User: What surface does this nanobody cover on its target, a DUF4936 domain-containing protein from Pseudomonadota?

Target: MPCSYYIYYRVAPDKVEDCGPKIRELLAAVEKKTGITGRLLRKRGEPLLWMEVYEHVRDEAQFEWEVADIADQLKVKECLEADTTRHVECFETNA

Starting nanobody: EVQLVESGGGLVQAGGSLRLSCVASGIDVRGNLLAWYRQPPGNERDWVATIWKGKTWYADSVKGRFTVSRDNAKNTLYLQMNSLEPEDTATYYCWDYNSSIWGQGTLVTVSS

Structure prediction before any mutation:
Amino acid sequence: MPCSYYIYYRVAPDKVEDCGPKIRELLAAVEKKTGITGRLLRKRGEPLLWMEVYEHVRDEAQFEWEVADIADQLKVKECLEADTTRHVECFETNA
Amino acid sequence: EVQLVESGGGLVQAGGSLRLSCVASGIDVRGNLLAWYRQPPGNERDWVATIWKGKTWYADSVKGRFTVSRDNAKNTLYLQMNSLEPEDTATYYCWDYNSSIWGQGTLVTVSS
């Protein structure tokens, strides 16, 4: 059963200008390695709360490993509000 | 279109004070995340302060000396700089998060 991944986190105010390009680079690398096109959203009214959305992921183990590895290589953790993490939720279609 | 115009820069002696202004058009300063950055001569641009609604954030190097604020009626962002030091010498820019637009900058020179 394909899963849709919702990955969200808070960006530090002093990193927000640089973080956008870094996350776009993450999305491109994930697509190159997995074939999954991601989208980057921000919460209306809370502009430092960001969400990556990746839909129809079939090989969950590969996807989770690649996203984590690429995020580590790009030092995405350095963009985040201190002592916070990227939160990962996986949802399947509710037909 | 979004435009940001900084002013208020100039030459000031160490220990002095200066207030910078950033007049915005095309956005509402009340609802937008806005920031001040500075670029010292020959160096990269450094983050200084951010304001969003009732929250403010400051770089460690300016905490307690600089205050960011806004005037919603004038659609203007301010940076009050006190106890200025020679290392505060830079071109100061305001930045709007939503549009990614920078102002043209205003030069602050702090002499010893």

Model: It covers a patch formed by target loop residues P13 and D14, helix residues V16 and E17, strand residues R42 and W50, and the loop from G45 to L48. On the binder, L33 in CDR1 lies against that last loop, while CDR2 reaches both it and P13. CDR3 meets V16, E17, R42, P47 and W50, and framework residues W47 and W102 rest on D14 and E17 respectively. Numbering is sequential along each chain, not by an antibody scheme.

All structures and binding effects here are computed, so experiments could show something different.

User: How does G31N+W57A+Y97Q alter the way the binder recognises the target?

Model: Predicted recognition improves, and this becomes the working design. In CDR3, glutamine 97 keeps the tyrosine's contacts with target V16 and R42 and its hydrogen bond to the P47 backbone, but gives up W50 and the packing against P47. In CDR2, the small A57 still touches target P13, while position 31 in CDR1 has no lasting contact either way.

Binder T50 gains a hydrogen bond to the P13 backbone, and binder W52 shifts from target G45 and E46 toward P13 and L48. Removing bulky rings may let CDR2 settle differently, though no single mutation can take the credit.

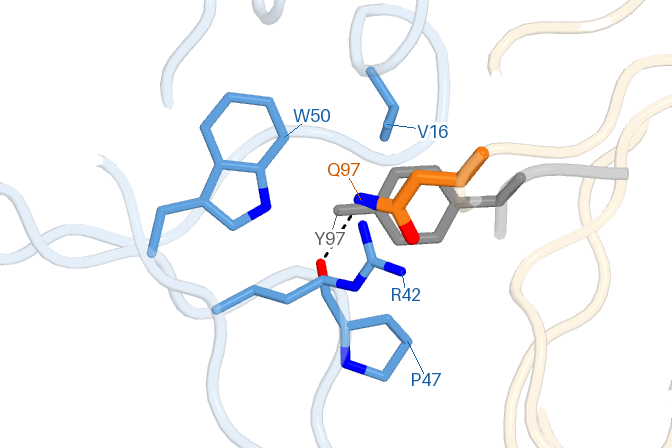
Y97Q beside target V16, R42, P47 and W50, with the old side chain gray, the new one orange and target residues blue. Throughout, dashed lines are the polar contacts of just the one model drawn; some don't hold up in repeat predictions, and the text doesn't count them.

User: Does L33V+T50S+A57G improve complementarity at the interface?

Model: No, predicted binding worsens sharply, and no reliable bound structure emerges. In the working design, L33 nestles against target V16, P47 and L48, while T50 and A57 touch P13. Each mutation removes carbon from these contacts, which plausibly leaves a nonpolar patch underfilled.

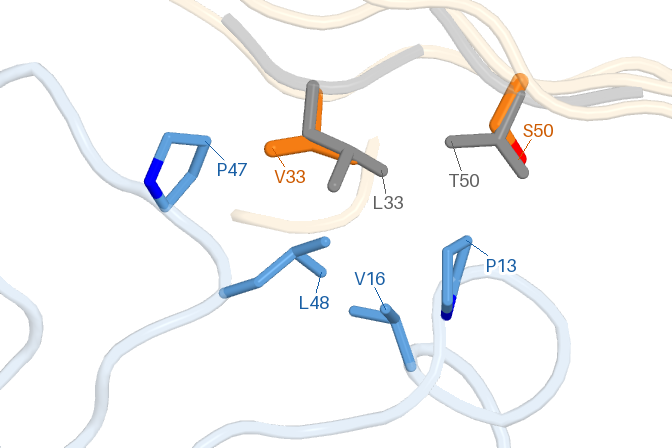
L33V+T50S laid onto the working design's pose, near target P13, V16, P47 and L48.

User: If I drop L33Y+A57V+N98D from the panel, would I miss a better binder?

Model: No, predicted binding declines steeply, with no dependable placement on the target. Tyrosine puts a large, polar-tipped ring in leucine's nonpolar site, valine adds branching beside target P13, and aspartate replaces the CDR3 asparagine that hydrogen-bonds to target R42. Crowding at 33 is one possibility, but the effects cannot be separated.

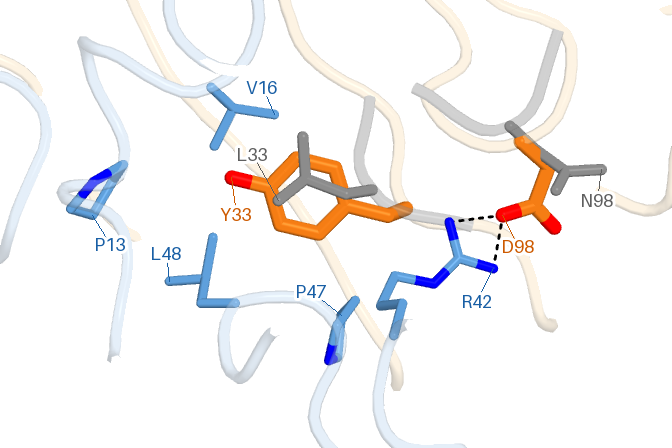
L33Y+N98D with target P13, V16, R42, P47 and L48.

User: Is the T50F+Q97N+N98S variant a stronger binder than the working design?

Model: No, it is predicted to be much weaker, and its position on the target is uncertain. Phenylalanine lacks the hydroxyl with which binder T50 can bond to the P13 backbone. The shorter side chains at 97 and 98 may also fall short of their target partners, the P47 backbone and R42.

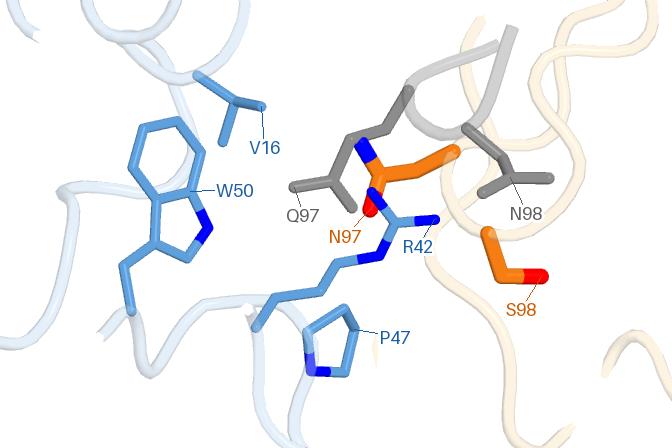
Q97N+N98S with target V16, R42, P47 and W50.

User: What does S100E do to recognition?

Model: Predicted recognition improves, so S100E joins the working design. Serine at this CDR3 position has no persistent contact, whereas glutamate forms a salt bridge with R24 on the target helix. As the only mutation, it earns the credit, probably because it has both the length and the negative charge to engage that arginine.

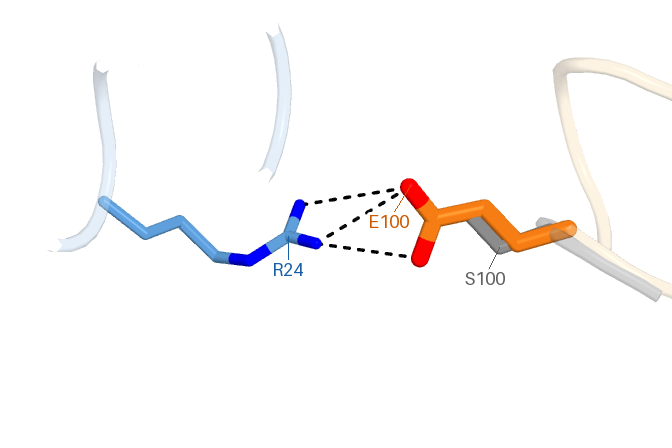
S100E with target R24.

User: Does T50K+Q97D+E100G make the two surfaces fit better?

Model: No, predicted binding is far worse, and the complex cannot be modelled with confidence. Glycine removes the side chain that pairs with target R24. Lysine puts a long, charged group where threonine fits against P13, and aspartate replaces the glutamine that bonds to the P47 backbone. Any of these could contribute.

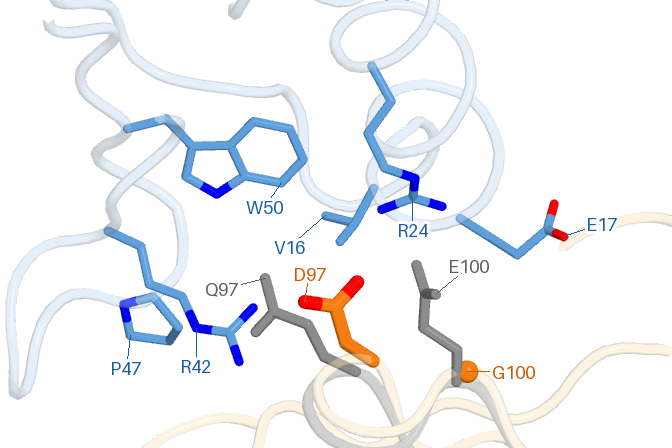
Q97D+E100G laid onto the working design's pose, near target V16, E17, R24, R42, P47 and W50.

User: Would leaving out N32D+K53G+N98D mean missing a better binder?

Model: Yes, keep it; it is predicted to bind better and becomes the working design. At binder position 98, a hydrogen bond to target R42 becomes a salt bridge, with little change in side-chain size. Position 32 in CDR1 makes no stable contact before or after, and K53G in CDR2 gives up a contact with target G45.

The salt bridge is the likeliest explanation, although all three mutations make the binder more negative. This also suggests that N98D is not the main problem in L33Y+A57V+N98D.

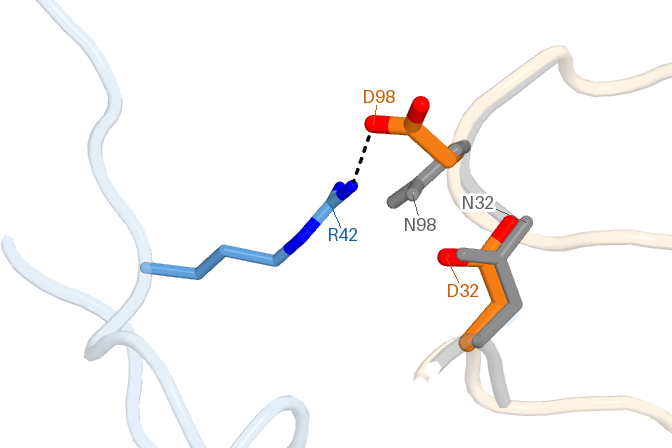
N98D+N32D with target R42.

User: Is L33N+Q97D+D98V stronger than the working design?

Model: No, it is predicted to be far weaker. N33 still touches target P47 and L48 and adds a hydrogen bond to the P47 backbone, but loses V16. D97 trades its own bond to that backbone for a salt bridge with R42. V98 merely rests against R42, which now also pairs with binder D32. These new polar contacts apparently cannot make up for the lost ones.

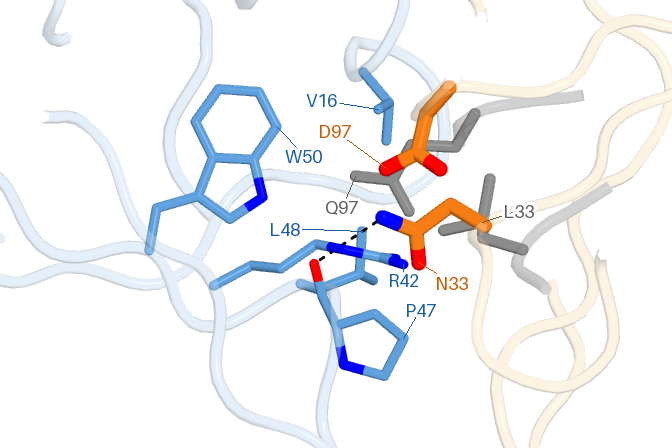
L33N+Q97D with target V16, R42, P47, L48 and W50.

User: How does L33I+Q97R+E100K change recognition?

Model: Predicted recognition worsens greatly, leaving no trustworthy binding geometry. The binder now carries positive charges at positions that face target R42 and R24, so repulsion is a reasonable inference. Isoleucine keeps position 33 nonpolar but branches closer to the backbone, and its own effect is unresolved.

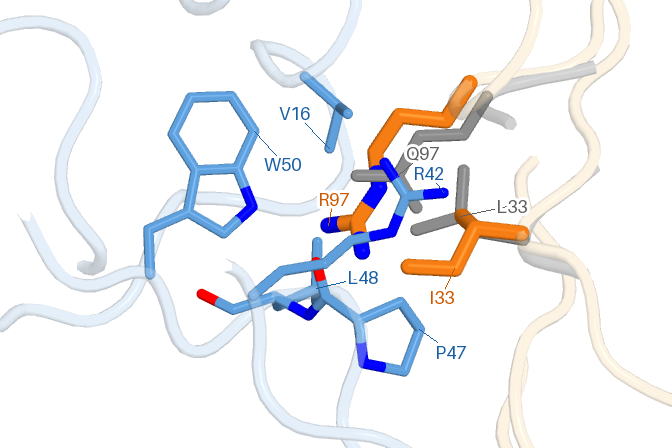
Q97R+L33I laid onto the working design's pose, near target V16, R42, P47, L48 and W50.

User: Does L33F+Q97N+E100S improve complementarity?

Model: No, predicted binding falls a long way, with no convincing docked arrangement. Returning to serine at 100 gives up the glutamate that pairs with target R24. Phenylalanine may be too bulky for leucine's place among V16, P47 and L48, and asparagine may not reach as far as Q97.

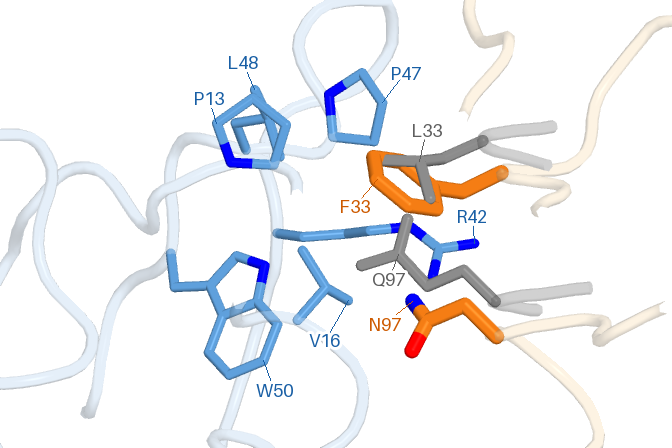
L33F+Q97N with target P13, V16, R42, P47, L48 and W50.

User: I'm tempted to skip Q97D on its own. Would I miss a better binder?

Model: No, drop it; predicted binding declines. Aspartate keeps the contact with target V16 and gains a salt bridge with R42, but loses the hydrogen bond to the P47 backbone. Glutamine's amide can donate to a backbone carbonyl, which a carboxylate cannot. Binder D98 already pairs with R42, so another acid probably adds too little to cover the loss.

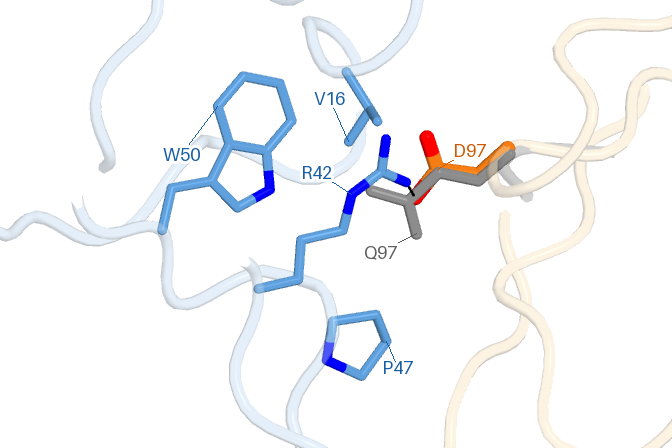
Q97D with target V16, R42, P47 and W50.

User: Is W52Y+K55N+A57Y a stronger binder than the working design?

Model: No, it is predicted to be about equivalent, so the working design stays. All three mutations lie in CDR2. Y52 keeps target P47 and L48 but loses P13, while Y57 touches P13 and adds L48. Binder T50 stops packing against P13, and position 55 has no regular contact either way. The larger residue at 57 may compensate for the smaller ring at 52.

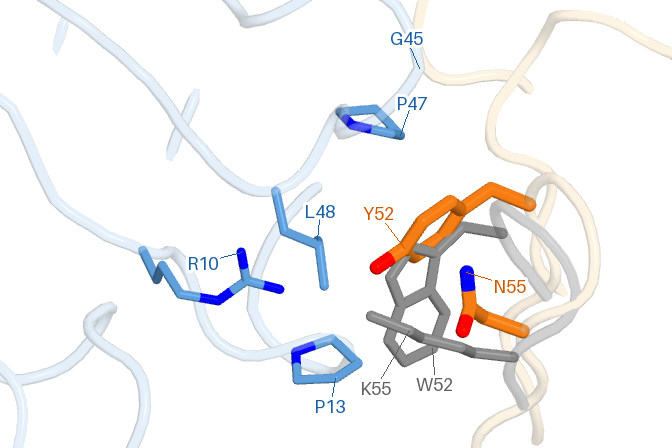
W52Y+K55N with target R10, P13, G45, P47 and L48.

User: How does Q97R alone affect recognition?

Model: Predicted recognition becomes much worse. Arginine still touches target V16 and picks up W50, but loses both the R42 contact and the hydrogen bond to the P47 backbone. Like aspartate, it gives up that bond, and a positive charge near R42 may explain why the penalty is larger.

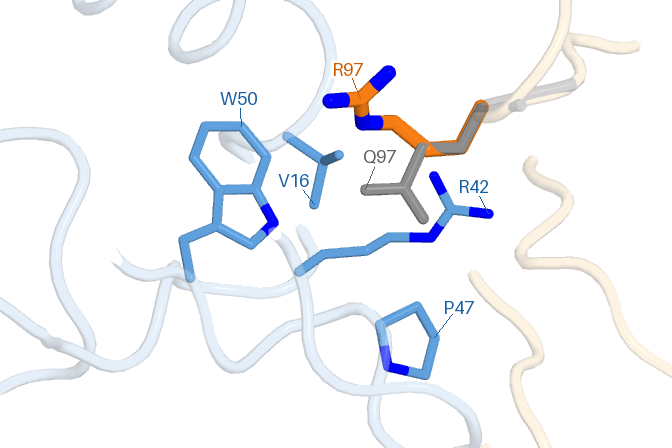
Q97R with target V16, R42, P47 and W50.

User: Does L33D+T50L+E100N give a more complementary interface?

Model: No, predicted binding drops heavily, and no bound orientation is well supported. Aspartate brings a charge to the nonpolar site around target V16, P47 and L48, where shedding water would be costly. Leucine has no hydroxyl to offer the P13 backbone, and neutral asparagine cannot form a salt bridge with R24.

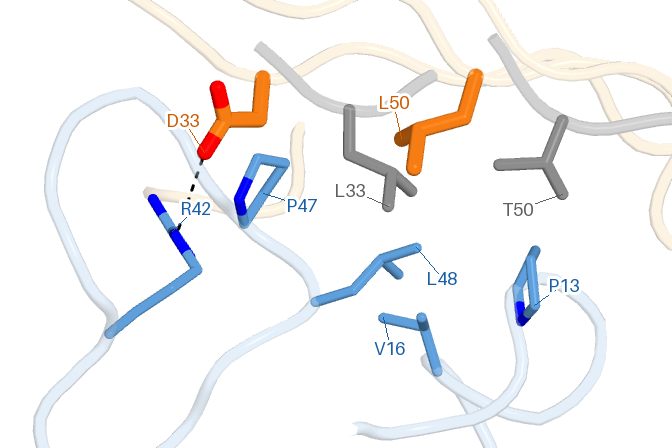
L33D+T50L with target P13, V16, R42, P47 and L48.

User: Would setting aside W95F+D98G+E100D cost me a better binder?

Model: No, predicted binding is far poorer, and the model finds no secure placement. In CDR3, phenylalanine offers less surface than the tryptophan lying across target V16 and E17, and glycine removes the acid that pairs with R42. Aspartate at 100 keeps its charge but may be too short for R24. Their separate costs are unknown.

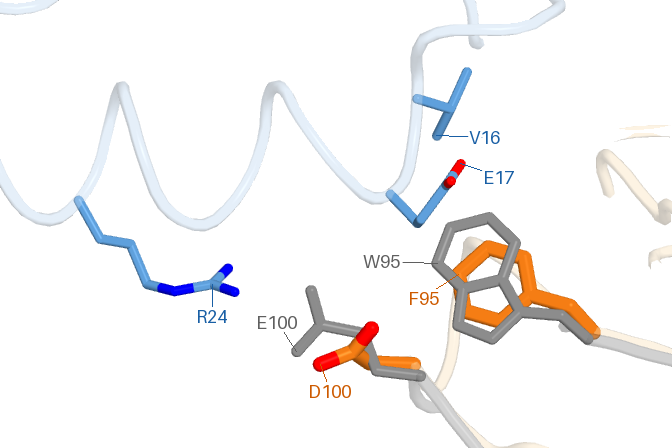
W95F+E100D with target V16, E17 and R24.

User: Does W52Y+Q97E+E100H bind more strongly than the working design?

Model: No, it is predicted to be much weaker. Glutamate at 97 matches glutamine's length and forms a salt bridge with target R42, yet loses the P47 backbone bond, suggesting that reach alone is insufficient. H100 only grazes R24. Y52 keeps P47 and L48 but loses P13, as does binder T50, hydrogen bond included.

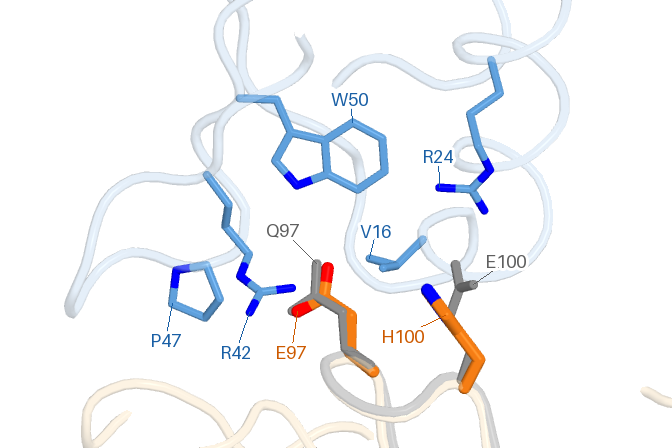
Q97E+E100H with target V16, R24, R42, P47 and W50.

User: How does L33Q alter recognition?

Model: Predicted recognition worsens severely, and this mutation alone leaves no credible bound structure. Glutamine is roughly leucine's size but ends in a polar amide, which suggests that target V16, P47 and L48 need a nonpolar partner here.

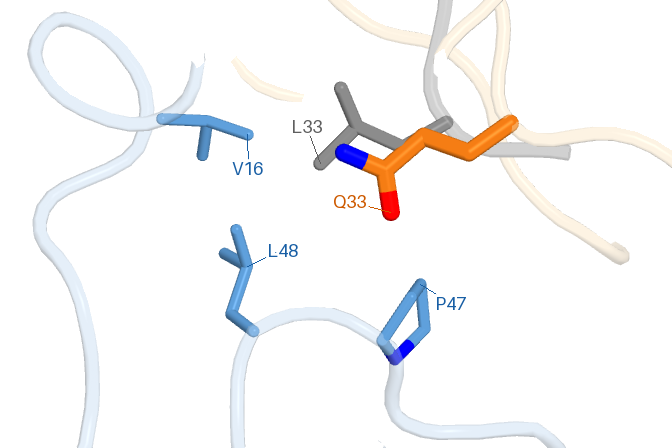
L33Q with target V16, P47 and L48.

User: Which design is best overall, and what does this target want from a binder?

Model: The best carries G31N+N32D+K53G+W57A+Y97Q+N98D+S100E. It is predicted to bind far better than the start, with a confidently modelled interface.

Final nanobody: EVQLVESGGGLVQAGGSLRLSCVASGIDVRNDLLAWYRQPPGNERDWVATIWGGKTAYADSVKGRFTVSRDNAKNTLYLQMNSLEPEDTATYYCWDQDSEIWGQGTLVTVSS

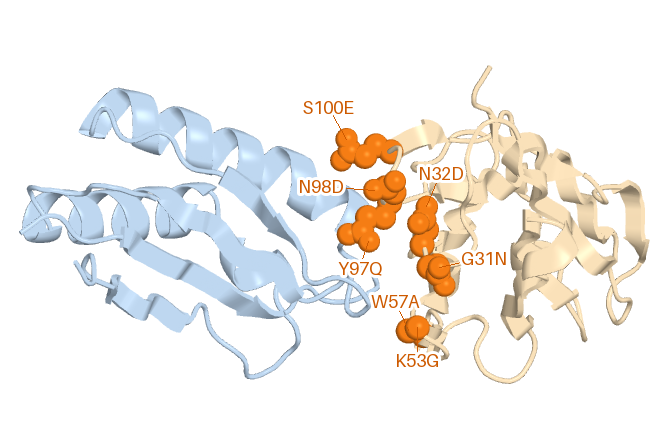
The whole final complex, with the target pale blue, the binder pale orange and side chains that differ from the start as orange spheres.

The predictions favor nonpolar packing flanked by well-placed acids. Binder L33 fills the site at target V16, P47 and L48, and every design replacing it fares much worse, though only glutamine is tried alone. Binder W52 covers P13, P47 and L48, W95 covers V16 and E17, and framework W47 and W102 complete the contact around P13, D14 and E17.

They also favor hydrogen bonds to the target backbone, from neutral Q97 to P47 and from small, polar T50 to P13, although position 50 only ever changes alongside others. For the target's arginines, they prefer glutamate at 100 facing R24 and, less certainly, aspartate at 98 facing R42. Positions 52 and 57 allow some joint variation.

They argue against a polar residue at 33, either charge at 97, removing the acids at 98 and 100, and trading the P47 backbone bond for an extra salt bridge.